# Minibinder variants against an Enterococcus AraC effector-binding domain

The target is an AraC effector-binding domain-containing protein from Enterococcus.

Target sequence: MDITFTTIPPKKIIGLAITTCLEKDSEVTSQLWRNFINRKATIQNQLNQNSLSVKVTDTQFSFKDSKSSYQKWAAVEVFDFYNIEKPLASTTLAGGQYAVFTFKGPAQNFPTIFFKVINDSLPQSGYQIDLNREQFEVLDVNYHPYDINAQEEVWIPIK

Starting binder: MELTEEEKEKRKEFLKAYKPLRKEFFELFPDDLTEDDVFGDDDDDDDLVGEFFYILVEATNRGVPKAKYILDRFKQAIKELKQ

Folding the sequences together gives this model.
Amino acid sequence: MDITFTTIPPKKIIGLAITTCLEKDSEVTSQLWRNFINRKATIQNQLNQNSLSVKVTDTQFSFKDSKSSYQKWAAVEVFDFYNIEKPLASTTLAGGQYAVFTFKGPAQNFPTIFFKVINDSLPQSGYQIDLNREQFEVLDVNYHPYDINAQEEVWIPIK
Amino acid sequence: MELTEEEKEKRKEFLKAYKPLRKEFFELFPDDLTEDDVFGDDDDDDDLVGEFFYILVEATNRGVPKAKYILDRFKQAIKELKQ
Repeated sequence: MDITFTTIPPKKIIGLAITTCLEKDSEVTSQLWRNFINRKATIQNQLNQNSLSVKVTDTQFSFKDSKSSYQKWAAVEVFDFYNIEKPLASTTLAGGQYAVFTFKGPAQNFPTIFFKVINDSLPQSGYQIDLNREQFEVLDVNYHPYDINAQEEVWIPIK
Repeated sequence: MELTEEEKEKRKEFLKAYKPLRKEFFELFPDDLTEDDVFGDDDDDDDLVGEFFYILVEATNRGVPKAKYILDRFKQAIKELKQ
């Protein structure tokens, strides 16, 4: 698996956001995406056709605490914040230095590969995950998690 | 810092539920990844419980067969630990 290290400018996004935790995540995530998909076409100034799955954490977040809070977004990147209609929201992802890789199924392997990257690959390269910046995944228009050929681009903020 | 005797007993009951669920999840994919690939061979189950929770949540959100069933049983075990 090839990991690329890169630095990017801030990204403007429009989408829907929720606050959740590990205990509640599986109860709310599908509804977030159903609600967003129904509204995606109303967002005008989209940079491309990809969707972003965004997690926003801070230094208080811990994988060891299932009630630790984080924000999730279903969103698209935009050129500007033109004509945003509620319940859509906007924010600017900070940008900065990222570790990037493409994940190709099967879906059960994603979280294991994610932990191997943050616990092994990043430290071996002299980095660690930066929980103060947003992590995100880029999903193309053909993305479907059940598709054996499904793939996604994974962006991990590093420091 | 030290757990009470009641807390030690509750953790013992939790591990009886947790360990089989962890094994059940990885046995769904016998030729892919193993428990050792993810958790190694150390007996540090308390440190890895949150990682397993994250694994189950991500697998469930991605539609992995039977992951939601295992997640729901895992949540029940955590709920019983706290009672």

All structures and outcomes here are computed predictions, and none has been confirmed by experiment.

1. Phe53→Val/Lys82→Glu is predicted to weaken binding sharply. In the starting design, the first template, Phe53 of binder helix 2 lies against target Leu22, Glu23 and Ser66, while Lys82 of helix 3 forms a salt bridge with target Glu23. The variant has no reliable placement. Valine offers less surface and glutamate would repel that acidic partner, so either swap could be responsible.

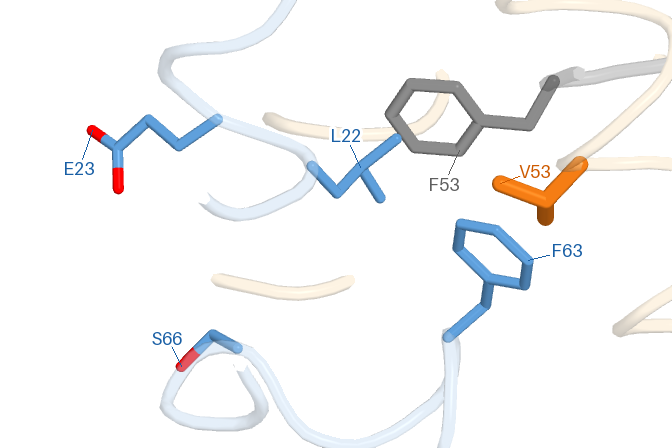
Phe53→Val beside target Leu22, Glu23, Phe63 and Ser66, with the old side chain gray, the new one orange and target residues blue. The close-ups each come from a single predicted structure, whose polar contacts are dashed; the text follows the consensus of the predictions, so the two can differ.

2. With Glu51→Phe/Arg62→Ile, the modelled interface deteriorates severely. In helix 2 of the template, Glu51 touches target Phe115, and Arg62 rests on target Phe110 while pairing with target Glu137 and Glu152. Isoleucine cannot form those salt bridges, but the variant docks too uncertainly to show what either new residue does.

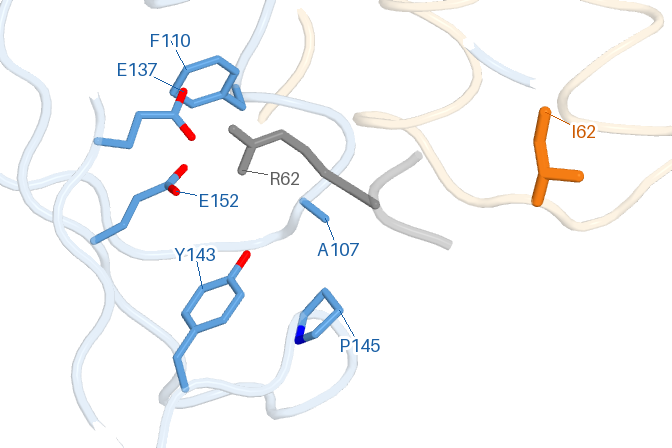
Arg62→Ile, overlaid on the template's pose, near target Phe110, Glu137 and Glu152.

3. Asp47→Tyr/Leu71→Ala is computed to be unfavorable. Asp47 in binder helix 2 has a salt bridge to target Lys64, whereas tyrosine only grazes target Phe63, Lys64 and Asn119. In helix 3, alanine gives up the faint contact of Leu71 with target Ser26. Binder Lys75 also loses its salt bridge to target Glu27. The lost charge pairs may outweigh a new hydrogen bond from binder Asn61 to target Ser26.

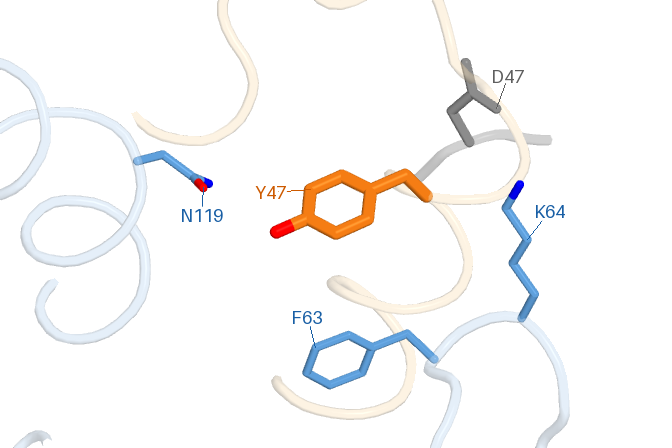
Asp47→Tyr with target Phe63, Lys64 and Asn119.

4. For Asn61→Asp/Arg62→Ile, predicted affinity falls steeply. Asn61 in binder helix 2 hydrogen-bonds to target Asp25 and touches target Thr29. Aspartate would put like charges together there, just as the neighboring swap removes the arginine's salt bridges. No dependable pose emerges, and the two effects cannot be separated.

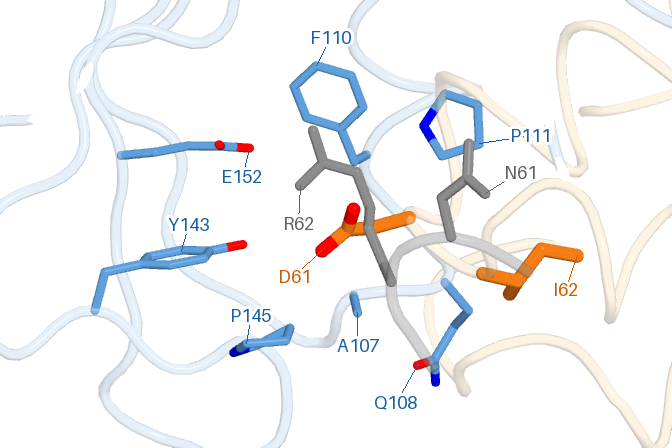
Asn61→Asp/Arg62→Ile, overlaid on the template's pose, near target Gln108, Phe110 and Glu152.

5. Phe29→Val is predicted to strengthen binding, and the variant becomes the template. In the loop after binder helix 1, phenylalanine touches target Gln108, while valine reaches target Asn109 as well. Binder Leu28 gains packing and a backbone hydrogen bond with target Gln108, and binder Pro30 meets target Asn109. The smaller side chain seems to let the loop settle differently, although binder Asp32 loses its hydrogen bond to target Gln108.

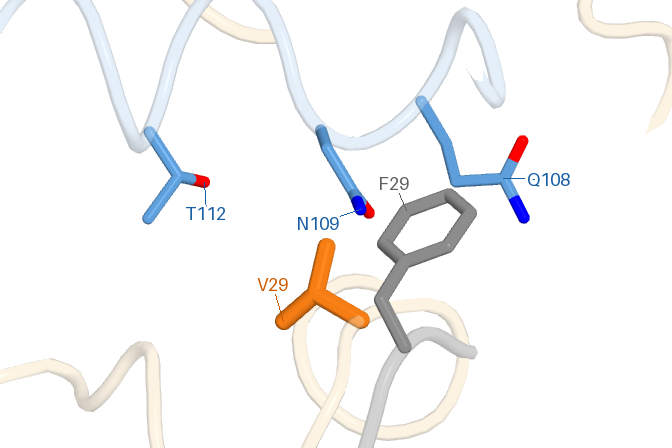
Phe29→Val near target Gln108, Asn109 and Thr112, with the old binder overlaid on the new pose.

6. The modelled interface improves with Tyr54→Phe/Ile78→Leu, and both swaps carry forward. Either ring at position 54 of binder helix 2 sits among target Leu22, Phe63, Phe114 and Phe115. Position 78 in helix 3 makes no lasting target contact before or after. Shedding a hydroxyl may suit such nonpolar surroundings, and binder Glu58 no longer sits close to the like-charged target Glu137. However, binder Asp37 loses a salt bridge to target Lys116, and neither swap is tested alone.

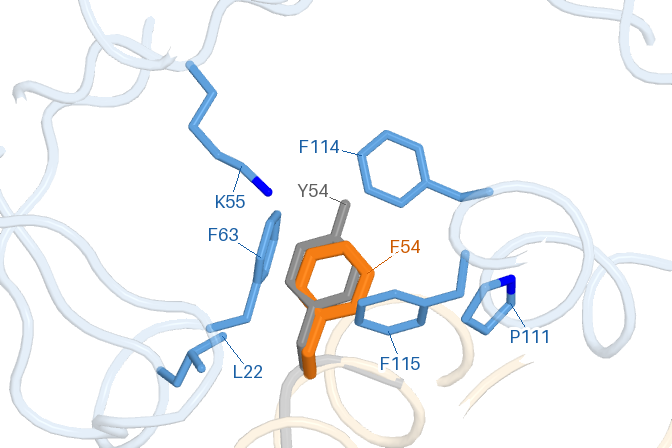
Tyr54→Phe among target Leu22, Lys55, Phe63, Phe114 and Phe115.

7. Glu51→Ile/Ile55→Met is computed to be favorable and gives the next template. Both positions lie in binder helix 2. Glu51 touches target Lys64 and Phe115, with a backbone hydrogen bond to target Phe63; isoleucine instead packs against the two phenylalanines. Methionine keeps the contacts of Ile55 with target Pro111 and Phe115 and adds target Thr112, which binder Phe26 now also reaches. Together the swaps plausibly cover this hydrophobic patch better.

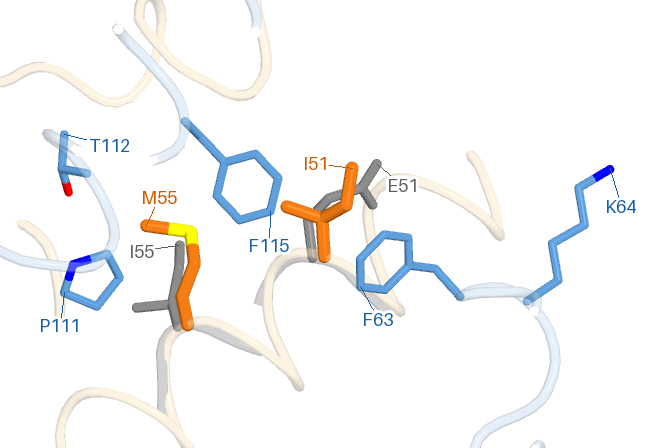
Glu51→Ile/Ile55→Met against target Phe63, Lys64, Pro111, Thr112 and Phe115.

8. Val38→Ile leaves predicted affinity essentially unchanged. Both side chains at this binder loop position lean on target Thr112 and Phe115, so the extra carbon appears to fit without finding a new partner. The template keeps valine.

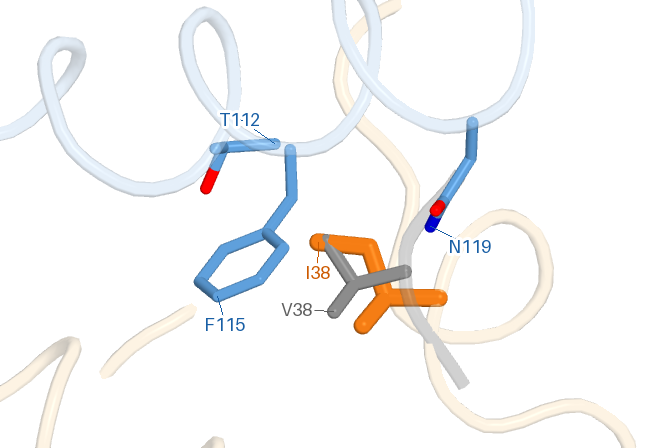
Val38→Ile near target Thr112, Phe115 and Asn119.

9. Arg62→Ile alone is predicted to weaken binding drastically. The arginine lies on target Phe110 and bridges to target Glu137 and Glu152; with isoleucine, no credible pose remains. A short, nonpolar side chain presumably cannot satisfy this acidic site. The swap may suffice to explain variants 2 and 4, leaving their other swaps unjudged.

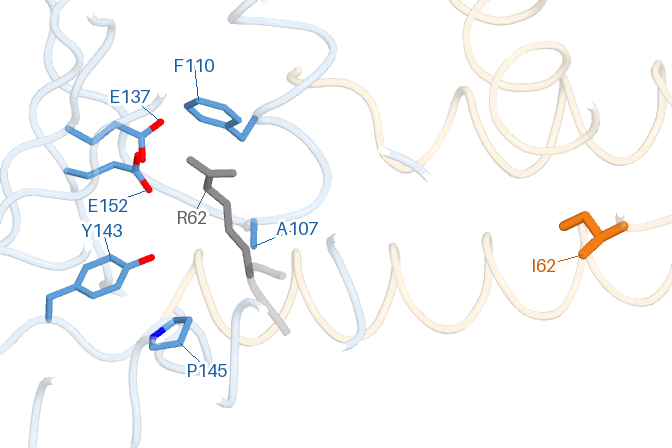
Arg62→Ile, overlaid on the template's pose, with target Phe110, Glu137, Tyr143 and Glu152.

10. Predicted affinity rises with Leu48→Asn/Thr60→Ser/Pro65→Leu, and all three swaps enter the template. Of these binder residues, in helices 2 and 3, only Thr60 brushes the target, at Ser26, and none of the replacements makes a consistent contact. Binder Phe54 does gain packing against target Lys55. The contacts explain little here, and the effect may be indirect.

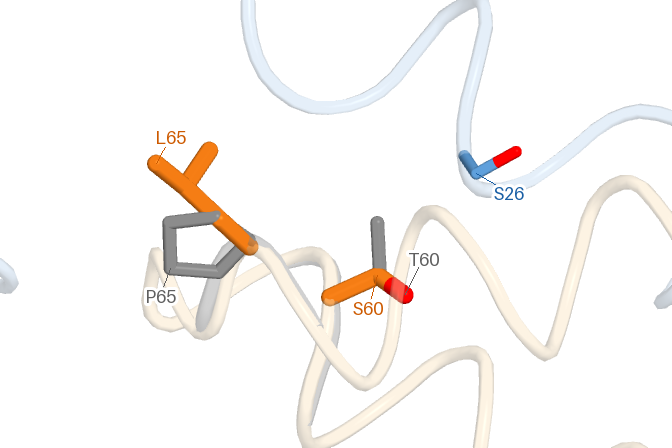
Thr60→Ser/Pro65→Leu, with target Ser26.

11. Under Leu28→Lys/Phe54→Ile/Leu71→Val, the modelled interface deteriorates. At the end of binder helix 1, lysine loses the packing and backbone hydrogen bond that Leu28 has with target Gln108. Ile54 still touches target Leu22, Phe63 and Phe115 but misses target Lys55 and Phe114, suggesting that it underfills the ring's site. Val71 loses a marginal contact with target Ser26. New contacts elsewhere, including binder Ala59 on target Pro111, apparently fail to compensate, and no single swap can be blamed.

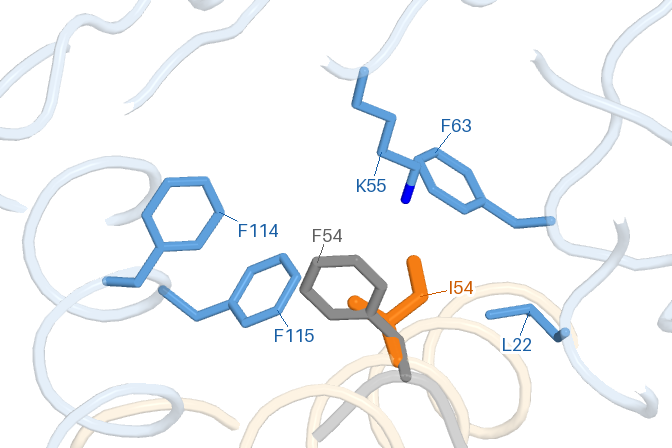
Phe54→Ile among target Leu22, Lys55, Phe63, Phe114 and Phe115.

12. Asp46→Leu/Ile51→Tyr is computed to be unfavorable. In binder helix 2, Asp46 touches target Lys64, but leucine does not. Tyr51 keeps the isoleucine's contacts with target Phe63 and Phe115, adding target Lys64 and a backbone hydrogen bond to target Phe63. Meanwhile, binder Phe54 parts from target Lys55, and binder Lys82 loses a hydrogen bond to target Ser66. The cost could come from removing an acid near lysine or from the bulkier ring shifting the helix.

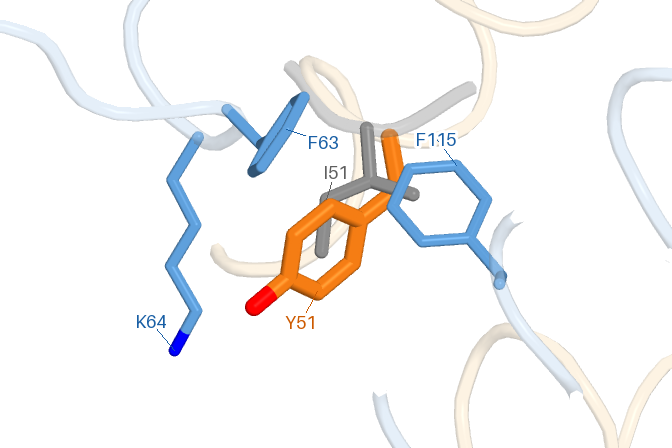
Ile51→Tyr with target Phe63, Lys64 and Phe115.

13. Ala77→Leu makes no appreciable difference to the modelled interface. Neither residue at this position in binder helix 3 engages the target, which probably explains the tolerance. Alanine stays.

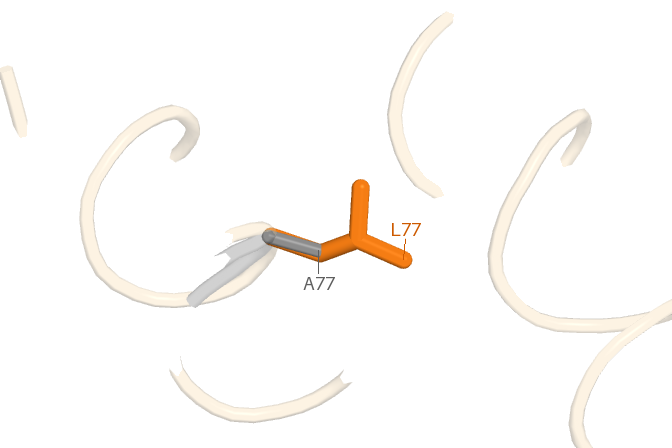
Ala77→Leu, with no target residue close enough to be drawn.

14. With Arg62→Tyr, predicted affinity falls, though less than with isoleucine. The binder's tyrosine packs against target Ala107, Phe110 and Glu152 and hydrogen-bonds to that glutamate, but the salt bridges to target Glu137 and Glu152 are gone. Its reach and polar tip seem to replace part of what arginine provides, with positive charge still preferred.

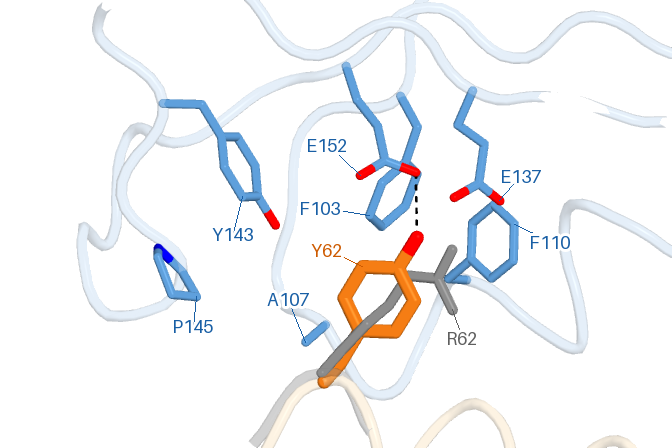
Arg62→Tyr near target Ala107, Phe110, Glu137 and Glu152.

15. Pro30→Leu is predicted to weaken binding greatly. In the binder loop, proline rests on target Asn109, whereas leucine meets target Gln108. Binder Leu28 loses both its packing and its backbone hydrogen bond with target Gln108, and binder Leu33 leaves target Ile113. Proline's rigid backbone probably holds the loop in a shape that supports those contacts.

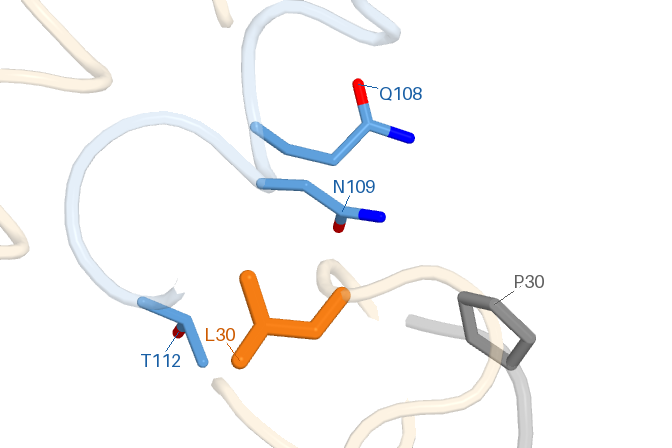
Pro30→Leu near target Gln108, Asn109 and Thr112, with the old binder overlaid on the new pose.

The best design overall is variant 10, which carries Phe29→Val/Leu48→Asn/Glu51→Ile/Tyr54→Phe/Ile55→Met/Thr60→Ser/Pro65→Leu/Ile78→Leu. Its modelled interface is confidently placed and much better than the starting one.

Final binder: MELTEEEKEKRKEFLKAYKPLRKEFFELVPDDLTEDDVFGDDDDDDDNVGIFFFMLVEASNRGVLKAKYILDRFKQALKELKQ

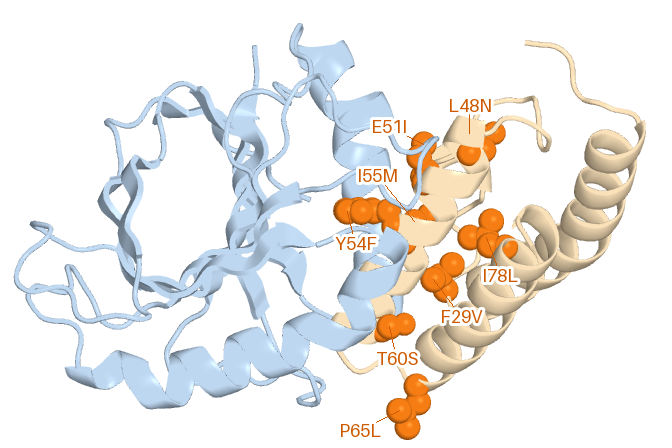
The final complex, with the target pale blue, the binder pale orange and side chains that differ from the start as orange spheres.

The predictions favor a binder whose helix 2 covers target Leu22, Phe63, Pro111, Phe114 and Phe115 with nonpolar side chains: isoleucine at 51, phenylalanine at 54 and methionine at 55. They also favor arginine at binder position 62, facing target Glu137 and Glu152, and valine at 29 with proline at 30, shaping the loop against target Gln108 and Asn109.

Evidence from combined swaps is less certain, but supports keeping binder Leu28 on target Gln108, Phe53 on target Leu22, acids at 46 and 47 near target Lys64, and Lys82 opposite target Glu23. The clearest things to avoid in the binder are an uncharged residue at 62 and the loss of Pro30. Added bulk at 38 or 77 brings no predicted gain.